Engineer: The target is the cold shock-like protein CspD from Pseudomonadota, and the binder is an 85-residue minibinder.

Target sequence: MPSGKVKWFNNAKGYGFIIEDGCSDDLFAHFSAIQMDGYKTLKAGQAVSFEKKTVDDGVHAVNITPLLRASHSVLSG

Starting binder: DNPADNRLMDRILRIVVRELREGIRSGRGKEAVRKVRRIIRRAIKEYRKNEEVRQFLEILLSFVKQNRHKPRFLVYIIKIMLLPQ

Computed backbone of the complex, before any changes:
Amino acid sequence: MPSGKVKWFNNAKGYGFIIEDGCSDDLFAHFSAIQMDGYKTLKAGQAVSFEKKTVDDGVHAVNITPLLRASHSVLSG
Amino acid sequence: DNPADNRLMDRILRIVVRELREGIRSGRGKEAVRKVRRIIRRAIKEYRKNEEVRQFLEILLSFVKQNRHKPRFLVYIIKIMLLPQ
């Protein structure tokens, strides 16, 4: 499952750019409809998981979901 | 986050996508990408005091440079950017 970090995101428009873990190039990223039914609160530095879609020999990210920190909680230890 | 900034970004995106589509239709996709890069660089200078718009344009310029050999992909992505939300 691909993961990375948000480089820039416009929450009102539902798109931005991410850098996939281990990669140097930017991926265009677009919010899923499910994600947009709730809070649209992605910011630069946010860890995310996503799906890759190939179109016209290019790749972009779709269905971006924030990754929860494994944790600061002692209960999940 | 500012609606005026988003409208300005959309105006620039509409200019960019129009130029790319015209270049592709005329068999001059690579020249259209170079023209679009110049348009974006001029916009960066014009809006240098608007940090949000300038940041977007710099990222857009980098993305266009990264995909300079894929004008159809660039059109596809920019059309998504222009979809209403």

Where is the site?

Analyst: Mostly on the target's strands, where W8, Y15, F17, F28 and H60 meet binder helices 3 and 4. Structures and outcomes here are all computed, not measured. Each mutant is compared with the template, the best design so far.

Engineer: What do I59V and Q66M do to the strength of the complex?

Analyst: They are predicted to weaken it. In helix 3, the smaller V59 still meets target W8 and F17, while M66 loses glutamine's hydrogen bond to the target's D26 backbone. Either could be responsible.

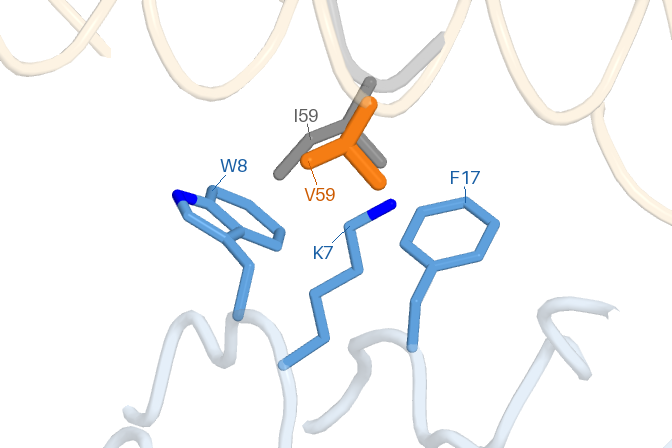
I59V beside target K7, W8 and F17, with the old side chain gray, the new one orange and target residues blue. In every panel, a dashed line is a polar contact in that particular model; a bond that most other predictions lack is treated as absent in the text.

Engineer: Is the D1S, S62K, L83E mutant worse at binding?

Analyst: No, it is predicted to be better, and becomes the template. In helix 3, K62 turns a marginal contact with target D26 into a salt bridge and hydrogen-bonds to the target's S24 backbone, despite target K7's like charge nearby. S1 bonds to target N10, and E83 makes no lasting contact. The credit cannot be divided.

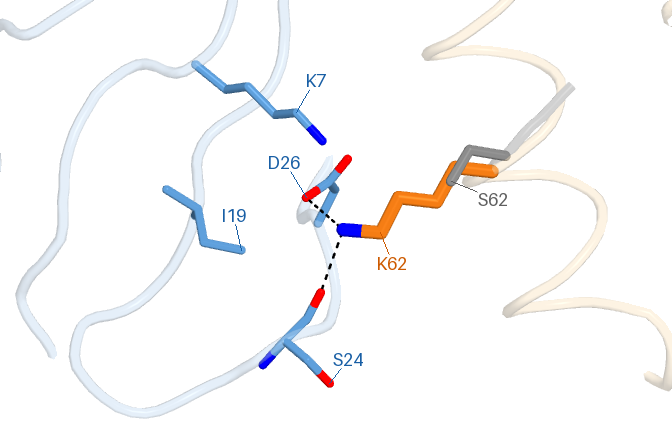
S62K near target K7, S24 and D26.

Engineer: Tell me plainly whether L13R with Y76F helps or harms binding.

Analyst: It harms predicted binding greatly. In helix 1, R13 hydrogen-bonds to target Y15, which leucine only grazes, but may be repelled by target K13. In helix 4, F76 keeps target V55 and adds H60.

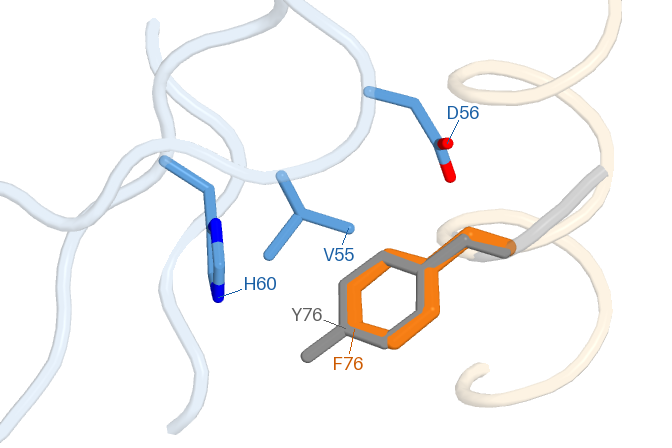
Y76F near target V55, D56 and H60.

Engineer: True or false: F73N with I80A boosts affinity.

Analyst: False; predicted affinity goes down. Position 73 loses target V59 and H60, and position 80 loses target H30. Shrinking these helix 4 side chains probably buries less surface.

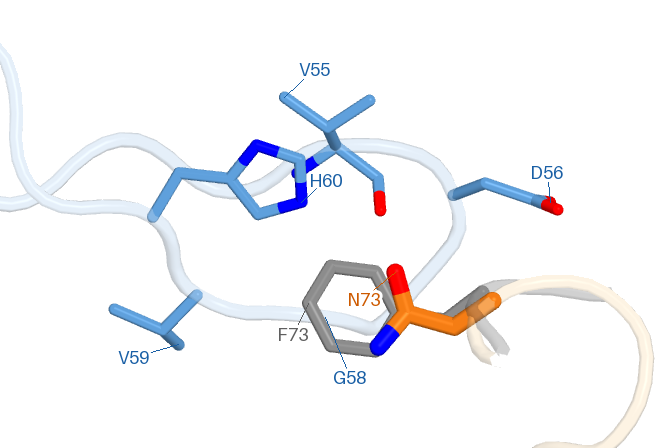
F73N beside target G58, V59 and H60.

Engineer: What do F73L and I77K do to the complex?

Analyst: They weaken it sharply in the prediction. L73 loses target V59 and H60. K77 gains a hydrogen bond to target H60, but replaces a hydrophobic side chain with a charge against target F28, which may be costly.

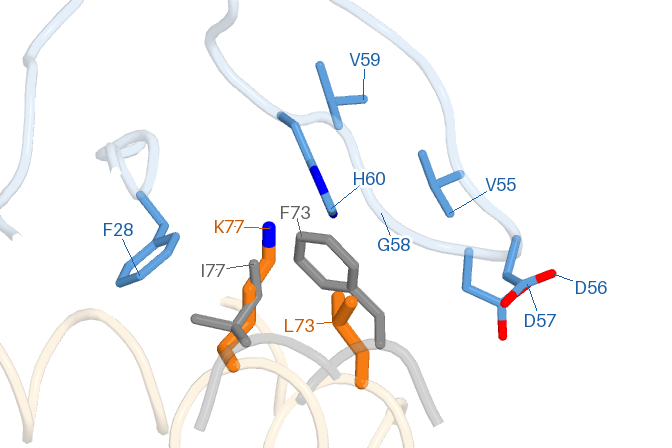
F73L and I77K with target F28, G58, V59 and H60.

Engineer: Is M81F worse at binding than the template?

Analyst: Yes, it is predicted to be far worse. From helix 4, both side chains rest against target Y15, F17 and F28, though binder Q85 loses its bond to the target's K13 backbone. A rigid ring may fit less well than flexible methionine.

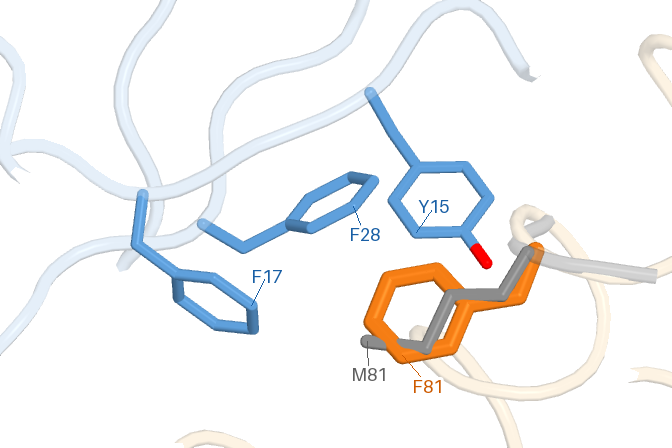
M81F among target Y15, F17 and F28.

Engineer: Do E52D and Q85M help or harm?

Analyst: Neither, really, as modelled, so the template stays. D52 gives up a faint contact with target W8. At the C-terminus, M85 stays against target K13 without glutamine's hydrogen bond, suggesting that bond matters little.

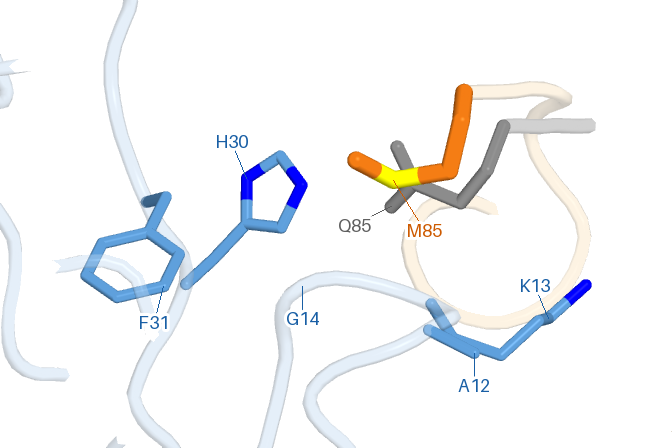
Q85M near target K13, G14 and F31.

Engineer: True or false: R11A with I80L raises affinity.

Analyst: True, predicted affinity goes up, and both are carried forward. Position 11, in helix 1, has no stable target contact either way. L80 keeps target F28 but loses H30. Elsewhere, binder Q55, F73 and Q85 gain target W8, V55 and F31 respectively, so the binder may settle differently.

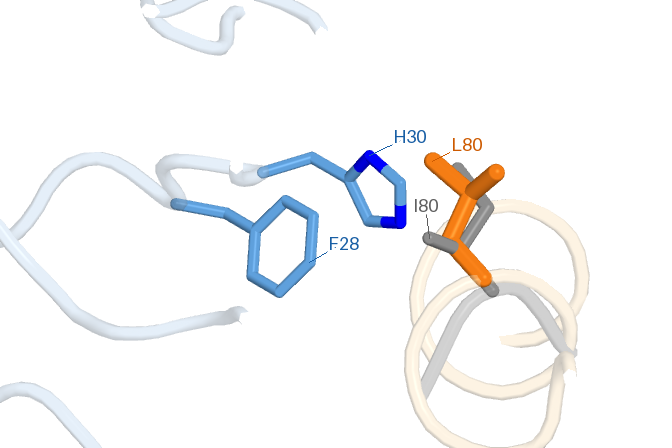
I80L beside target F28 and H30.

Engineer: How do L13Y and I77H affect the complex's strength?

Analyst: The prediction is much weaker. In the template, L13 brushes target Y15, and I77 lies against target F28 and H60. The mutant cannot be placed reliably, so its contacts offer no explanation.

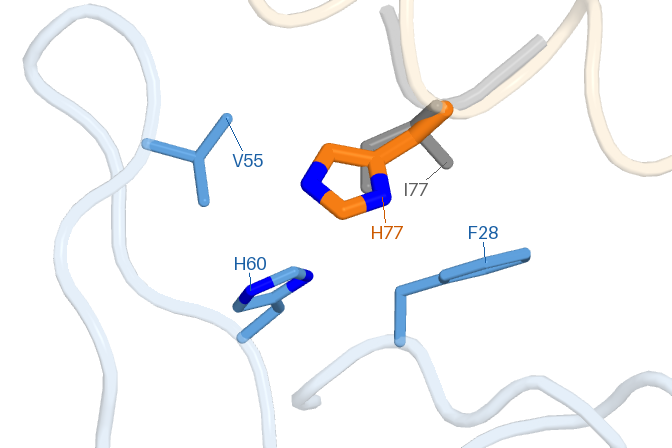
I77H with target F28, V55 and H60.

Engineer: Is the F63L, M81F mutant a worse binder?

Analyst: Yes, far worse, as computed. In helix 3, L63 keeps target F17 but loses F28, while F81 retains methionine's aromatic neighbours. M81F is damaging alone in the earlier template, so F63L need not be to blame.

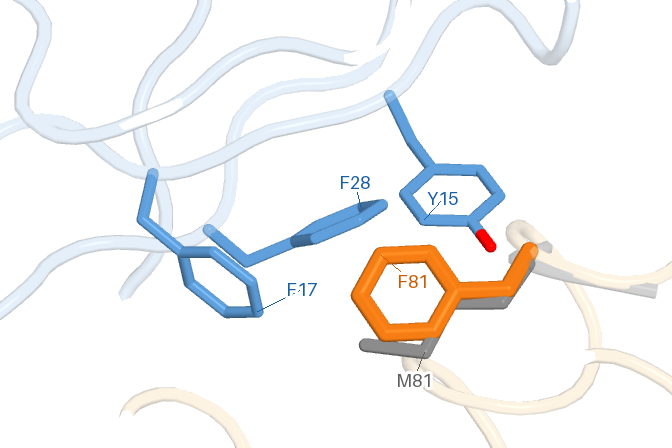
M81F against target Y15, F17 and F28.

Engineer: Plainly, does Q85R help or harm?

Analyst: It helps predicted binding and joins the template. Glutamine touches target F31 and hydrogen-bonds to the target's N11 backbone. Arginine keeps both, lies along target K13, G14 and Y39, and bonds to target Y39 and the K40 backbone. Its length and hydrogen-bond donors seem to suit these loops.

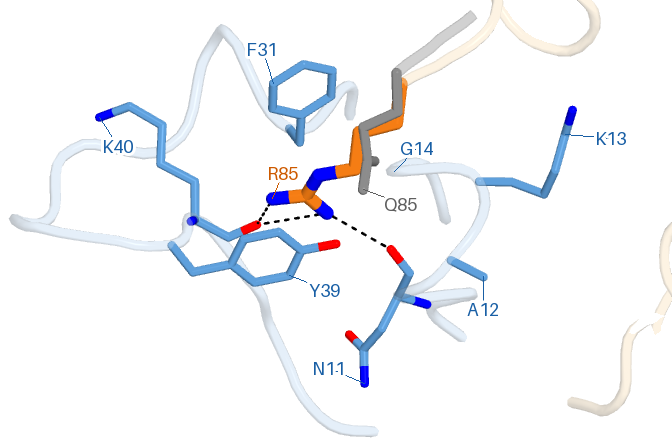
Q85R among target N11, K13, F31, Y39 and K40.

Engineer: True or false: F63I boosts affinity.

Analyst: False; predicted affinity stays level, and F63 remains. Isoleucine keeps target F17 and trades F28 for D26. Gains elsewhere, including a salt bridge from binder R72 to target D56, may compensate.

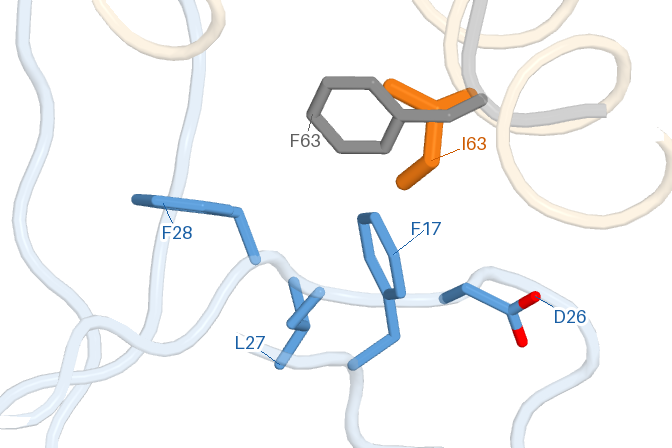
F63I near target F17, D26 and F28.

Engineer: What do F56H and R85E do to the complex?

Analyst: They are predicted to weaken it greatly. In helix 3, H56 keeps target W8 and Y15 and adds a hydrogen bond to the latter. E85 holds none of arginine's contacts, plausibly because glutamate cannot donate those hydrogen bonds. This pair alone cannot assign blame.

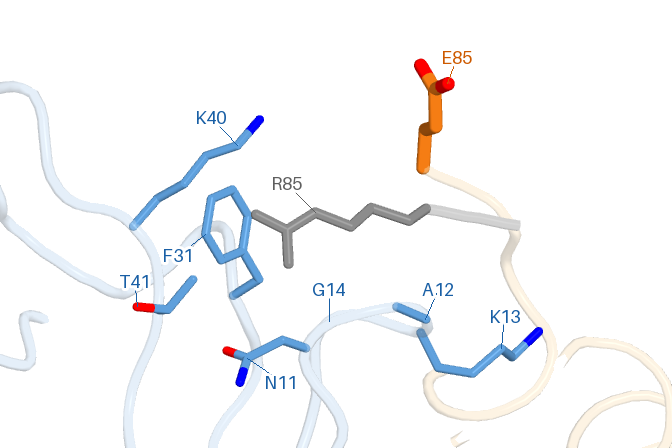
R85E with target N11, K13, F31 and K40.

Engineer: Is the S1Y, K62R, F73R mutant worse?

Analyst: Yes, predicted binding is much worse. At the N-terminus, Y1 moves serine's hydrogen bond from target N10 to W8. R62 preserves the salt bridge to target D26. R73 bonds to the target's V59 backbone but loses the ring's contacts with target V55, D56 and H60, a plausible cost.

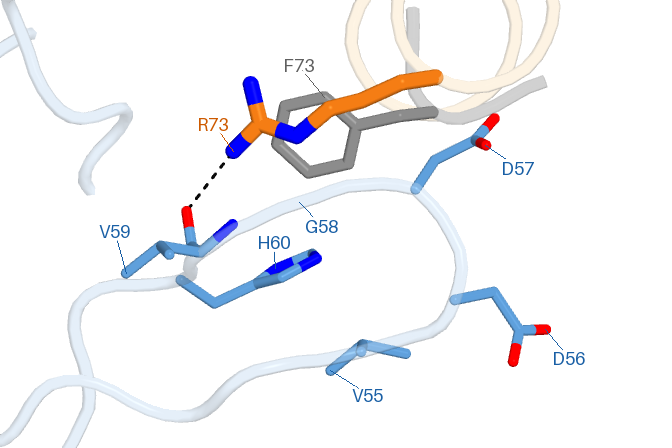
F73R beside target V55, D57, G58, V59 and H60.

Engineer: Do N2S, K62R and R85Q help or harm?

Analyst: They harm predicted binding severely. Position 2 makes no lasting contact either way. R62 keeps its bridge to target D26 but loses the bond to target S24, and Q85 merely skims the target. Undoing the helpful Q85R probably contributes.

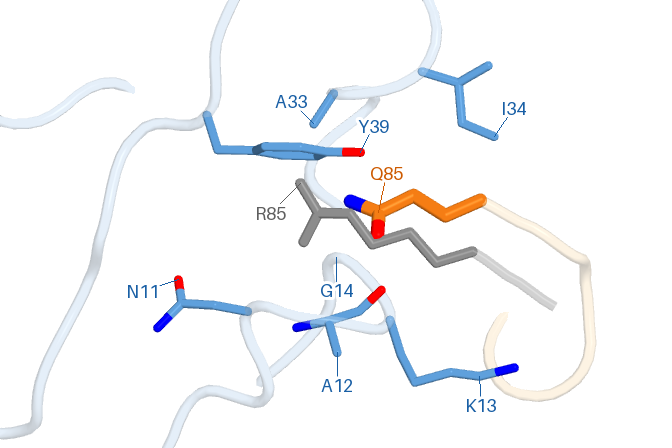
R85Q near target A12, K13, A33 and Y39.

Engineer: True or false: R72N raises affinity.

Analyst: False; computed affinity stays level, and the template stands. Both helix 4 side chains touch target D56, so the positive charge appears dispensable.

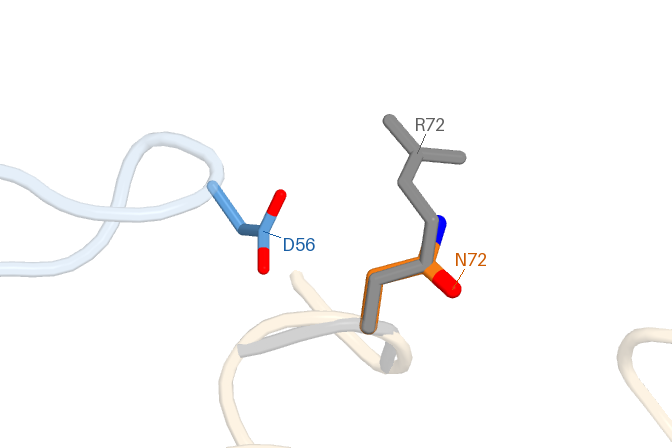
R72N beside target D56.

Engineer: What does F56H alone do to the complex?

Analyst: Nothing notable in the prediction, so F56 stays. Either ring lies against target W8 and Y15, and histidine's added hydrogen bond brings no clear gain. This points to R85E as the cause of the loss when the two are paired.

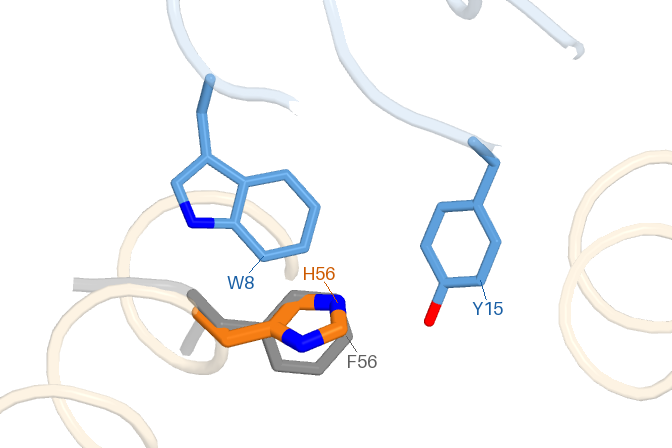
F56H against target W8 and Y15.

Engineer: Which design is best overall?

Analyst: The one carrying D1S, R11A, S62K, I80L, L83E and Q85R, predicted to bind far better than the start.

Final binder: SNPADNRLMDAILRIVVRELREGIRSGRGKEAVRKVRRIIRRAIKEYRKNEEVRQFLEILLKFVKQNRHKPRFLVYIIKLMLEPR

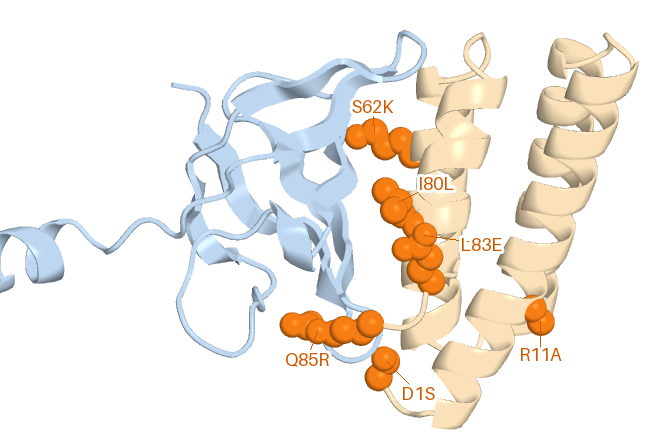
The final complex, with the target pale blue, the binder pale orange and side chains that differ from the start as orange spheres.

Engineer: What does this target want from a binder?

Analyst: The predictions favor hydrophobic cover for its exposed aromatics, supplied by binder F56, I59, F63, I77, L80 and M81, with binder F73 spanning target V55 to H60. Around that, they favor arginine at binder position 85, reaching target N11, Y39 and K40, and probably lysine at 62, facing target D26. The binder tolerates histidine at 56, isoleucine at 63 and asparagine at 72.

The predictions disfavor phenylalanine at 81 and glutamate at 85. Replacing binder F73 or L13, putting lysine or histidine at 77, or using arginine at 62 also looks risky, though that evidence comes only from combined mutations.